Client: What is the target, and where is its site?

Consultant: It is bacterial uS10, a protein of the small ribosomal subunit. The modelled site spans strands near both ends of the chain, a helix and adjoining loops.

Client: The target sequence is: MSPKKDVEKNKIRLKIKSYDHRLIDTSTKQIIDTAQRNGAEVVGPIPLPTEIRRYTVNRSTFVHKDSRDQFEMRVHKRLVEILNPDQKIVESLSNLNLPSGVEVEIKLI

My starting nanobody is: QVQLVESGGGLVQAGGSLRLSCAASGSTSNIVFMGWYRQAPGKQRELVAAIDTDGITLYGDFVKGRFTISRGNAKNTVYLQMNSLSVEDTAVYYCAALVRISPNRFGPYWGQGTQVTVSS

Structure prediction before any mutation:
Amino acid sequence: MSPKKDVEKNKIRLKIKSYDHRLIDTSTKQIIDTAQRNGAEVVGPIPLPTEIRRYTVNRSTFVHKDSRDQFEMRVHKRLVEILNPDQKIVESLSNLNLPSGVEVEIKLI
Amino acid sequence: QVQLVESGGGLVQAGGSLRLSCAASGSTSNIVFMGWYRQAPGKQRELVAAIDTDGITLYGDFVKGRFTISRGNAKNTVYLQMNSLSVEDTAVYYCAALVRISPNRFGPYWGQGTQVTVSS
């Protein structure tokens, strides 16, 4: 529940995704530190449910029956919300340069 | 690559209205949100308004309900309706877009700016 004055202002929501748990934690910290350095109030990071993707890979169509060649890929997700964003925060988001292997979705909420 | 072209600036008397428009071209499917900034002489550039692809808006505190950002039917054009203008609104107004360059990188694109002058 937001305070009355915050009802009139929007938030910026960032959803951070990566297959690499170390990258997501580092990148999430970088985003939060950047926002806090610019005086923004931040909610999160909130760990979102890990997406598990399972793949079956055929090595041969005729021979290999004793194993599925299955593996799991885990997509780690974090949610960060920046409250009452101002000019400095919007400019900071436009200059984000996170490592490859990290995906960030940005929405106004 | 995104190119932004502003129009609609000019001279207006205090209490009057202007409507700015900004057309985006190029790789517009990668635009995360578009908006307007302004810069008055001797001042820092400040956010006026922004709108995302879902139509959610954000305004600078000084707007106080006087300005409205909206999107055109083509989704690549944004408008800024400015009402109840005062001399303090005199500035160069820049269209801006936050554009996804890659899954992990974003960059700003700016228009050339359009002058708005409010006379008393």

Consultant: Numbering runs sequentially along each chain, with no antibody scheme. All structures and binding effects here are computed estimates that await experimental confirmation.

Client: Is Phe106→Gly, in the binder's CDR3, a gain or a loss for binding?

Consultant: A predicted loss. Neither this design nor the starting reference has a reliable pose, so contacts cannot explain it.

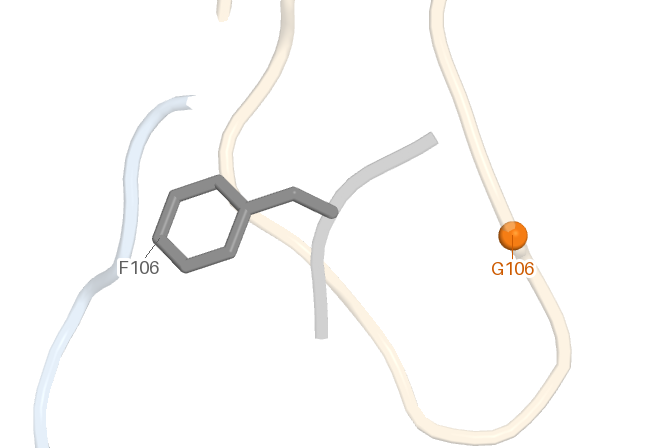
Phe106→Gly, with the old binder overlaid on the new pose: old side chains are gray, new ones orange and target residues blue, though none is near enough here. Here and below, any dashes link polar atoms that lie close in one sampled model; only those that persist from model to model count as bonds in the text.

Client: What does Asn104→Trp in CDR3 do?

Consultant: It weakens predicted binding. The binder's placement remains uncertain, leaving the cause open.

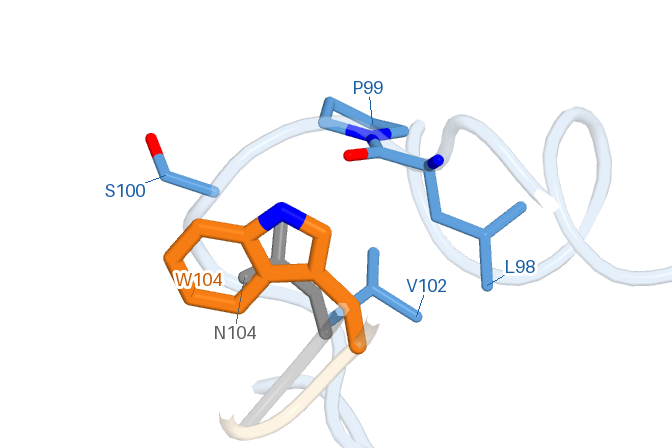
Asn104→Trp beside target Leu98, Pro99, Ser100 and Val102.

Client: Would you expect Phe106→Met to help?

Consultant: No, it should hinder engagement. A flexible chain replaces the ring, but there is no trustworthy pose to interpret.

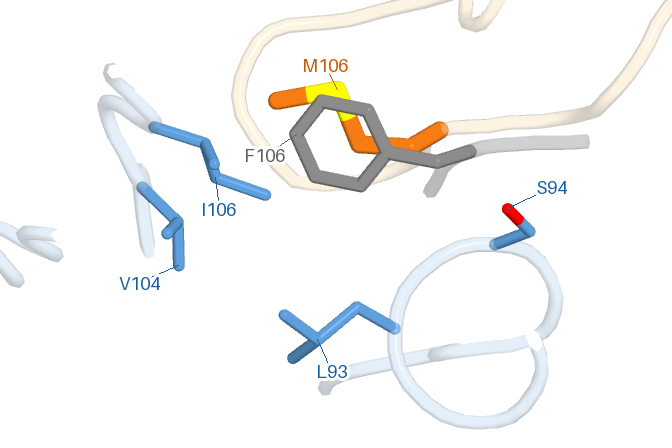
Phe106→Met beside target Leu93, Ser94, Val104 and Ile106.

Client: After Pro108→Leu in CDR3, how well does it bind?

Consultant: Far better, by prediction, and this design becomes the reference. A well-defined pose appears, with the leucine against target Glu91. Removing proline may free the loop's backbone, while leucine offers more packing surface.

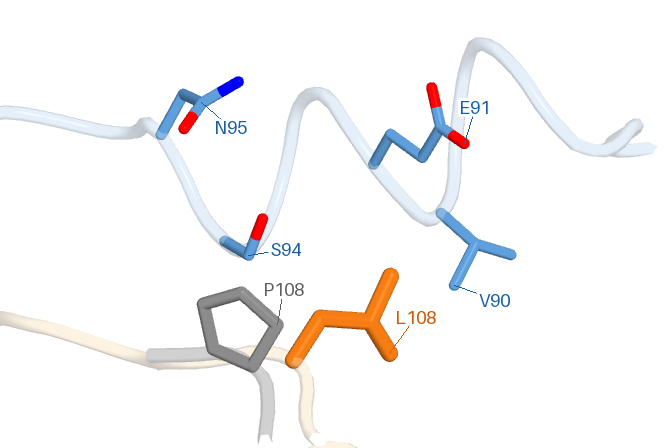
Pro108→Leu beside target Val90, Glu91, Ser94 and Asn95.

Client: Would it bind better or worse after Phe33→Ile in CDR1?

Consultant: Worse, in the model. Phenylalanine touches target Val90 and Leu108, whereas isoleucine reaches only Leu108. Bridging helix and strand seems to take the ring's reach.

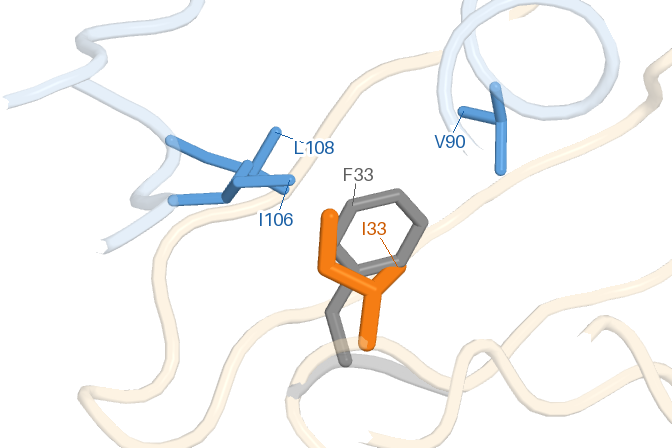
Phe33→Ile beside target Val90, Ile106 and Leu108.

Client: Does Asp52→Phe in CDR2 make it a weaker binder?

Consultant: Yes, it is predicted to be far weaker. Aspartate rests against target Leu108 and hydrogen-bonds to its backbone. Phenylalanine cannot make that bond, which may be why the pose becomes uncertain.

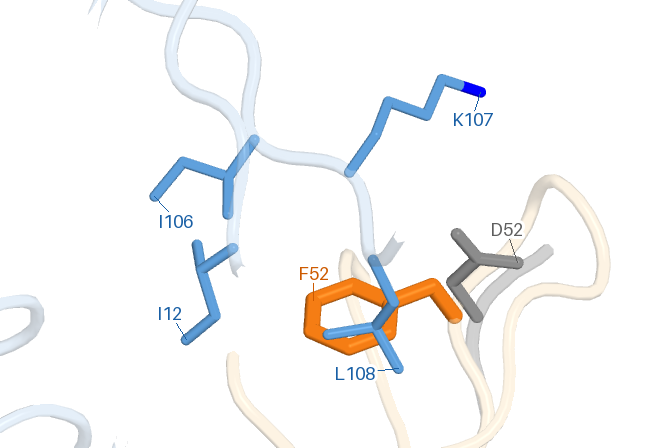
Asp52→Phe, overlaid on the earlier pose, beside target Ile12, Ile106, Lys107 and Leu108.

Client: Is Leu58→Asn in CDR2 a gain or a loss?

Consultant: A computed gain, carried forward in the reference. Leucine lies against target Asn10, Pro85 and Leu108. Asparagine gives up Pro85 but hydrogen-bonds to the backbone of target Lys11, plausibly a better match for an exposed strand. Elsewhere, binder Leu98 shifts from target Ser94 to Ile106, and binder Trp110 meets target Gln87.

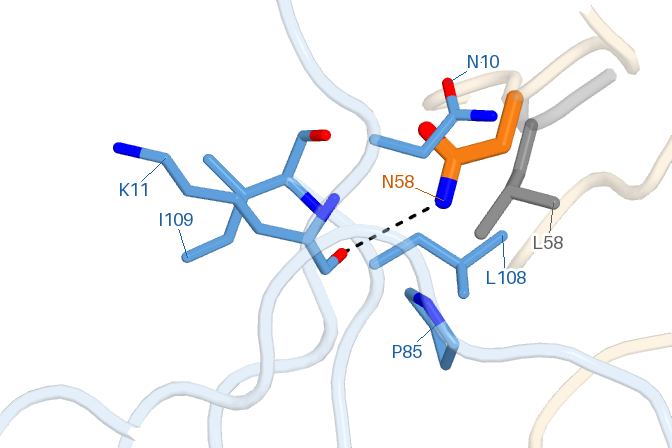
Leu58→Asn beside target Asn10, Lys11, Pro85 and Leu108.

Client: What does Leu98→Trp in CDR3 do?

Consultant: It greatly weakens modelled binding. Leucine touches target Ile106, while tryptophan leaves no dependable pose. The double ring is probably too bulky here.

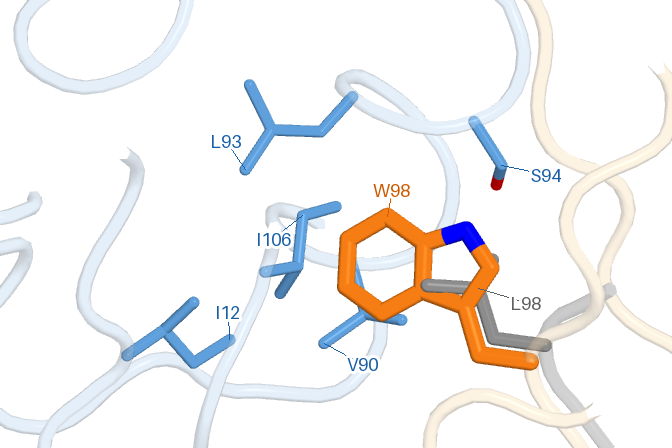
Leu98→Trp beside target Val90, Leu93, Ser94 and Ile106.

Client: Would you expect Phe106→Tyr to help?

Consultant: No, I expect it to hinder binding. Both rings contact target Val104 and Ile106. Tyrosine adds hydrogen bonds to their backbones, and binder Arg100 gains a salt bridge with target Glu103. These gains do not explain the loss, though stripping water from the hydroxyl might cost more than they repay.

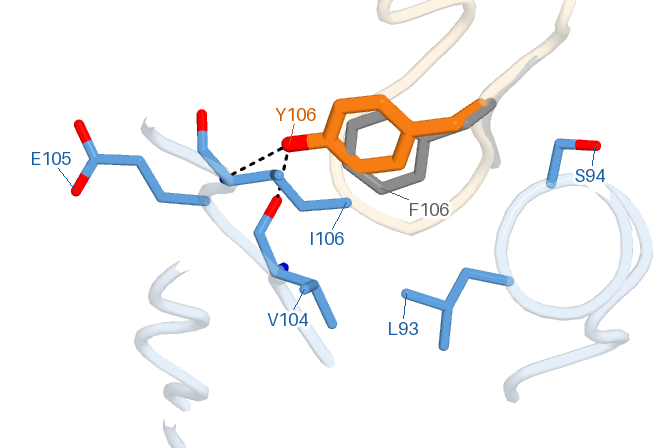
Phe106→Tyr beside target Val104, Glu105 and Ile106.

Client: How well does it bind after Tyr59→His in CDR2?

Consultant: About as well as before, by prediction, so the reference stands. Either residue hydrogen-bonds to target Asn10 through its own backbone, suggesting that the side chain matters little.

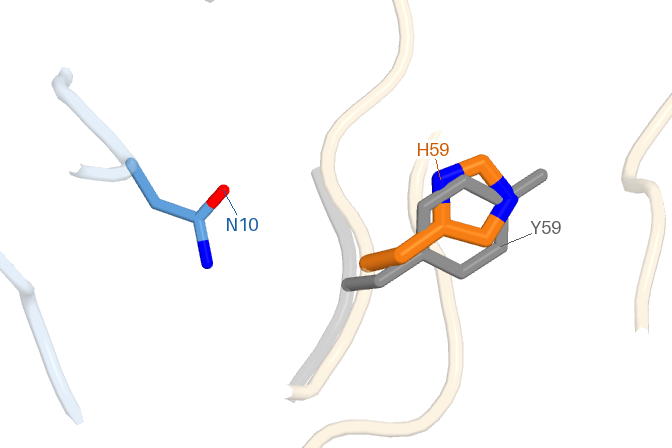
Tyr59→His beside target Asn10.

Client: Better or worse after Ala50→Trp in CDR2?

Consultant: Far worse, as computed. Alanine only grazes target Leu108. Tryptophan reaches target Val90, which loses its contacts with binder Phe33 and Leu108. Phe33 turns to target Ile106 and Lys107, and binder Leu98 leaves Ile106. The added bulk seems to displace useful packing.

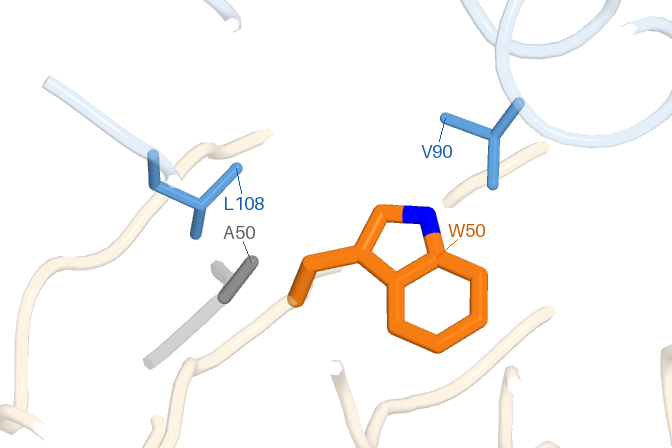
Ala50→Trp beside target Val90 and Leu108.

Client: Does Phe106→Val make it weaker?

Consultant: Yes, much weaker in the prediction. Valine keeps target Ile106 but trades Val104 for Ser94, while binder Asn104 gains contact with target Leu98 and Pro99. A short, branched side chain apparently cannot cover the strand as the ring does.

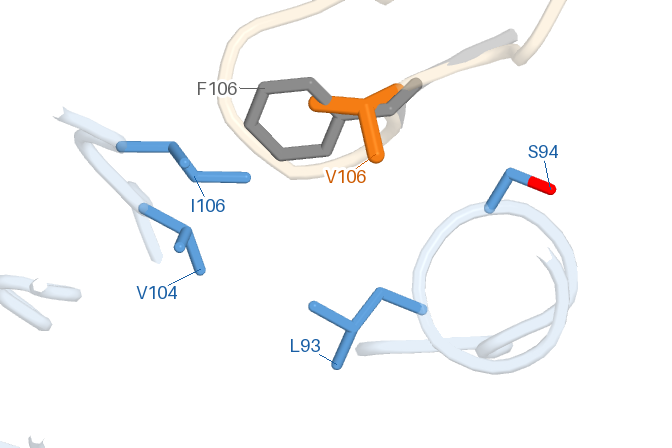
Phe106→Val beside target Leu93, Ser94, Val104 and Ile106.

Client: Is Val32→Leu in CDR1 a gain or a loss?

Consultant: A large predicted loss. Both residues touch target Ile106, so the contacts offer no explanation. Leucine's extra length may simply fit poorly.

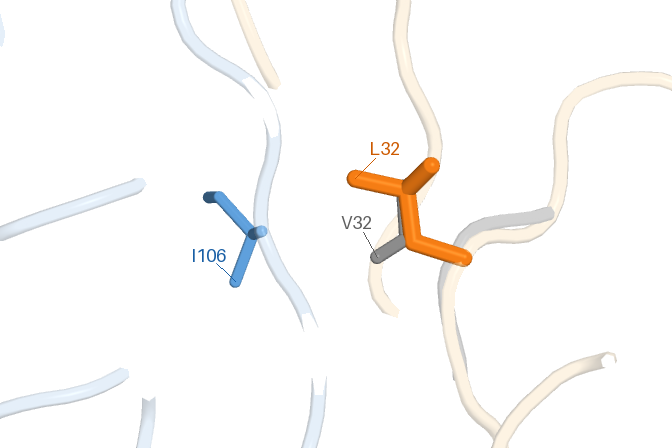
Val32→Leu beside target Ile106.

Client: What does Phe106→Trp do?

Consultant: It sharply weakens computed binding. Tryptophan retains target Val104 and Ile106 and adds target Ser94 and Leu98. Binder Asn104 also meets that leucine, and binder Arg100 forms a salt bridge with target Glu103. The extra contacts do not account for the loss; perhaps the larger ring strains the fit.

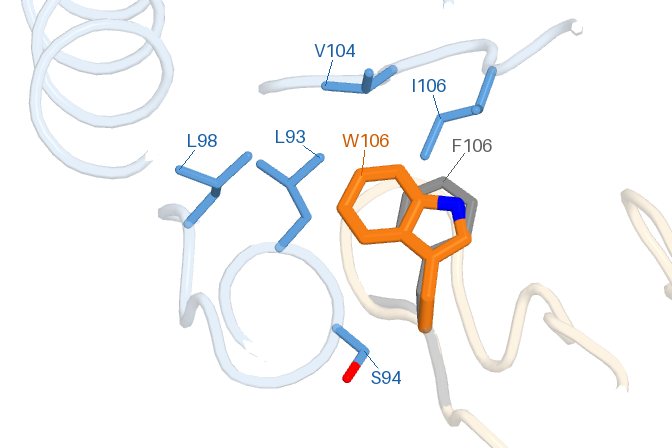
Phe106→Trp beside target Ser94, Leu98, Val104 and Ile106.

Client: Would you expect Ile56→Ser in CDR2 to help?

Consultant: Yes, it should help, and this design becomes the reference. Isoleucine contacts target Leu108 and Ile109, while serine keeps only Leu108. Target Ile106 gains binder Phe33 and loses binder Leu98. A small polar residue may suit the target's chain end and let neighbours settle differently.

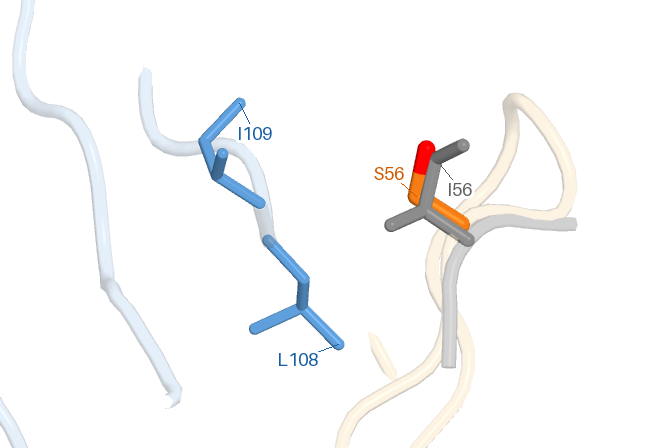
Ile56→Ser beside target Leu108 and Ile109.

Client: After Tyr59→Ile, how well does it bind?

Consultant: Predicted binding is about the same, and the reference keeps tyrosine. The backbone bond to target Asn10 persists, and binder Asn58 picks up contact with target Leu108. Again, the backbone seems to do the work.

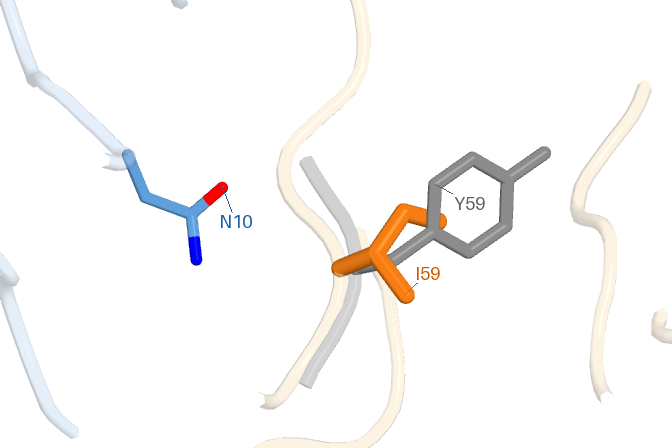
Tyr59→Ile beside target Asn10.

Client: With Ser56 in the binder, is it better or worse after Ala50→Trp?

Consultant: Far worse again, in the model. Where alanine skims target Leu108, tryptophan presses on both it and target Val90. Binder Phe33 once more loses Val90, which supports the idea that tryptophan competes for its space.

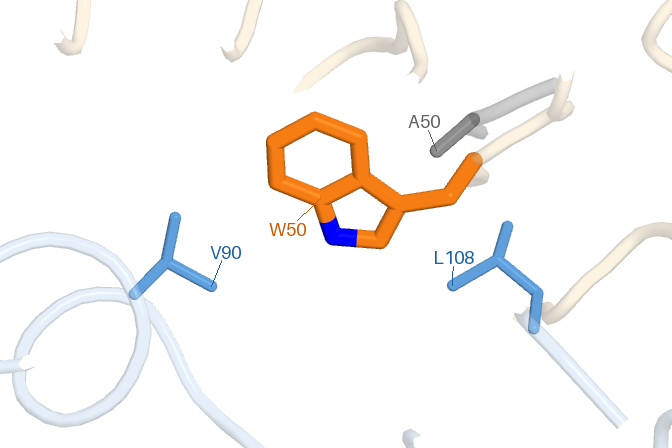
Ala50→Trp beside target Val90 and Leu108.

Client: Does Ala50→His make it weaker?

Consultant: Not weaker, just equivalent by prediction, so the reference is unchanged. Histidine meets target Leu108 more fully than alanine does, without dislodging other contacts. There appears to be room for a modest ring, but no reward.

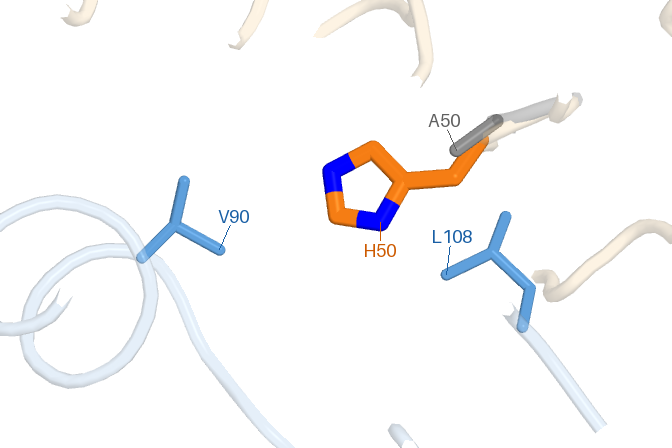
Ala50→His beside target Val90 and Leu108.

Client: Which design ranks best overall?

Consultant: The one combining the mutations Pro108→Leu, Leu58→Asn and Ile56→Ser, predicted to bind far better than the start. Its sequence is: QVQLVESGGGLVQAGGSLRLSCAASGSTSNIVFMGWYRQAPGKQRELVAAIDTDGSTNYGDFVKGRFTISRGNAKNTVYLQMNSLSVEDTAVYYCAALVRISPNRFGLYWGQGTQVTVSS

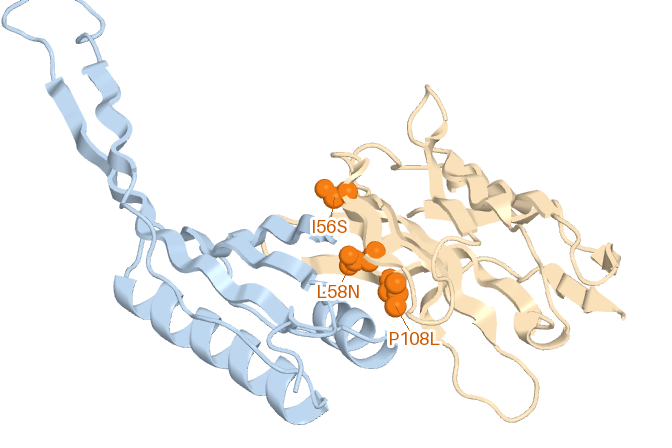
The whole final complex, with the target pale blue, the binder pale orange and side chains that differ from the start as orange spheres.

Client: What does this target want from a binder?

Consultant: The predictions favor closely fitted hydrophobic side chains at the centre: binder Val32 on target Ile106, binder Phe106 on target Val104 and Ile106, and binder Phe33 across target Ile12, Val90, Ile106 and Leu108. Along the helix, binder Leu108 covers target Val90 and Glu91, while framework Tyr37, Arg45 and Trp110 meet target Gln87.

Around that centre, they favor polar side chains that bond to the target's backbone: binder Asp52 to target Leu108, and binder Asn58 to target Lys11. Binder Arg100 and Asn104 make similar bonds, and binder Asp54 pairs with target Lys107, though their separate contributions are unknown. Binder position 56 prefers serine to isoleucine, and 59 tolerates histidine or isoleucine.

In the binder, the predictions argue against proline at 108, tryptophan at 50 or 98, phenylalanine at 52, leucine at 32 and isoleucine at 33. At 106, phenylalanine outranks every replacement tried, even those that make more contacts.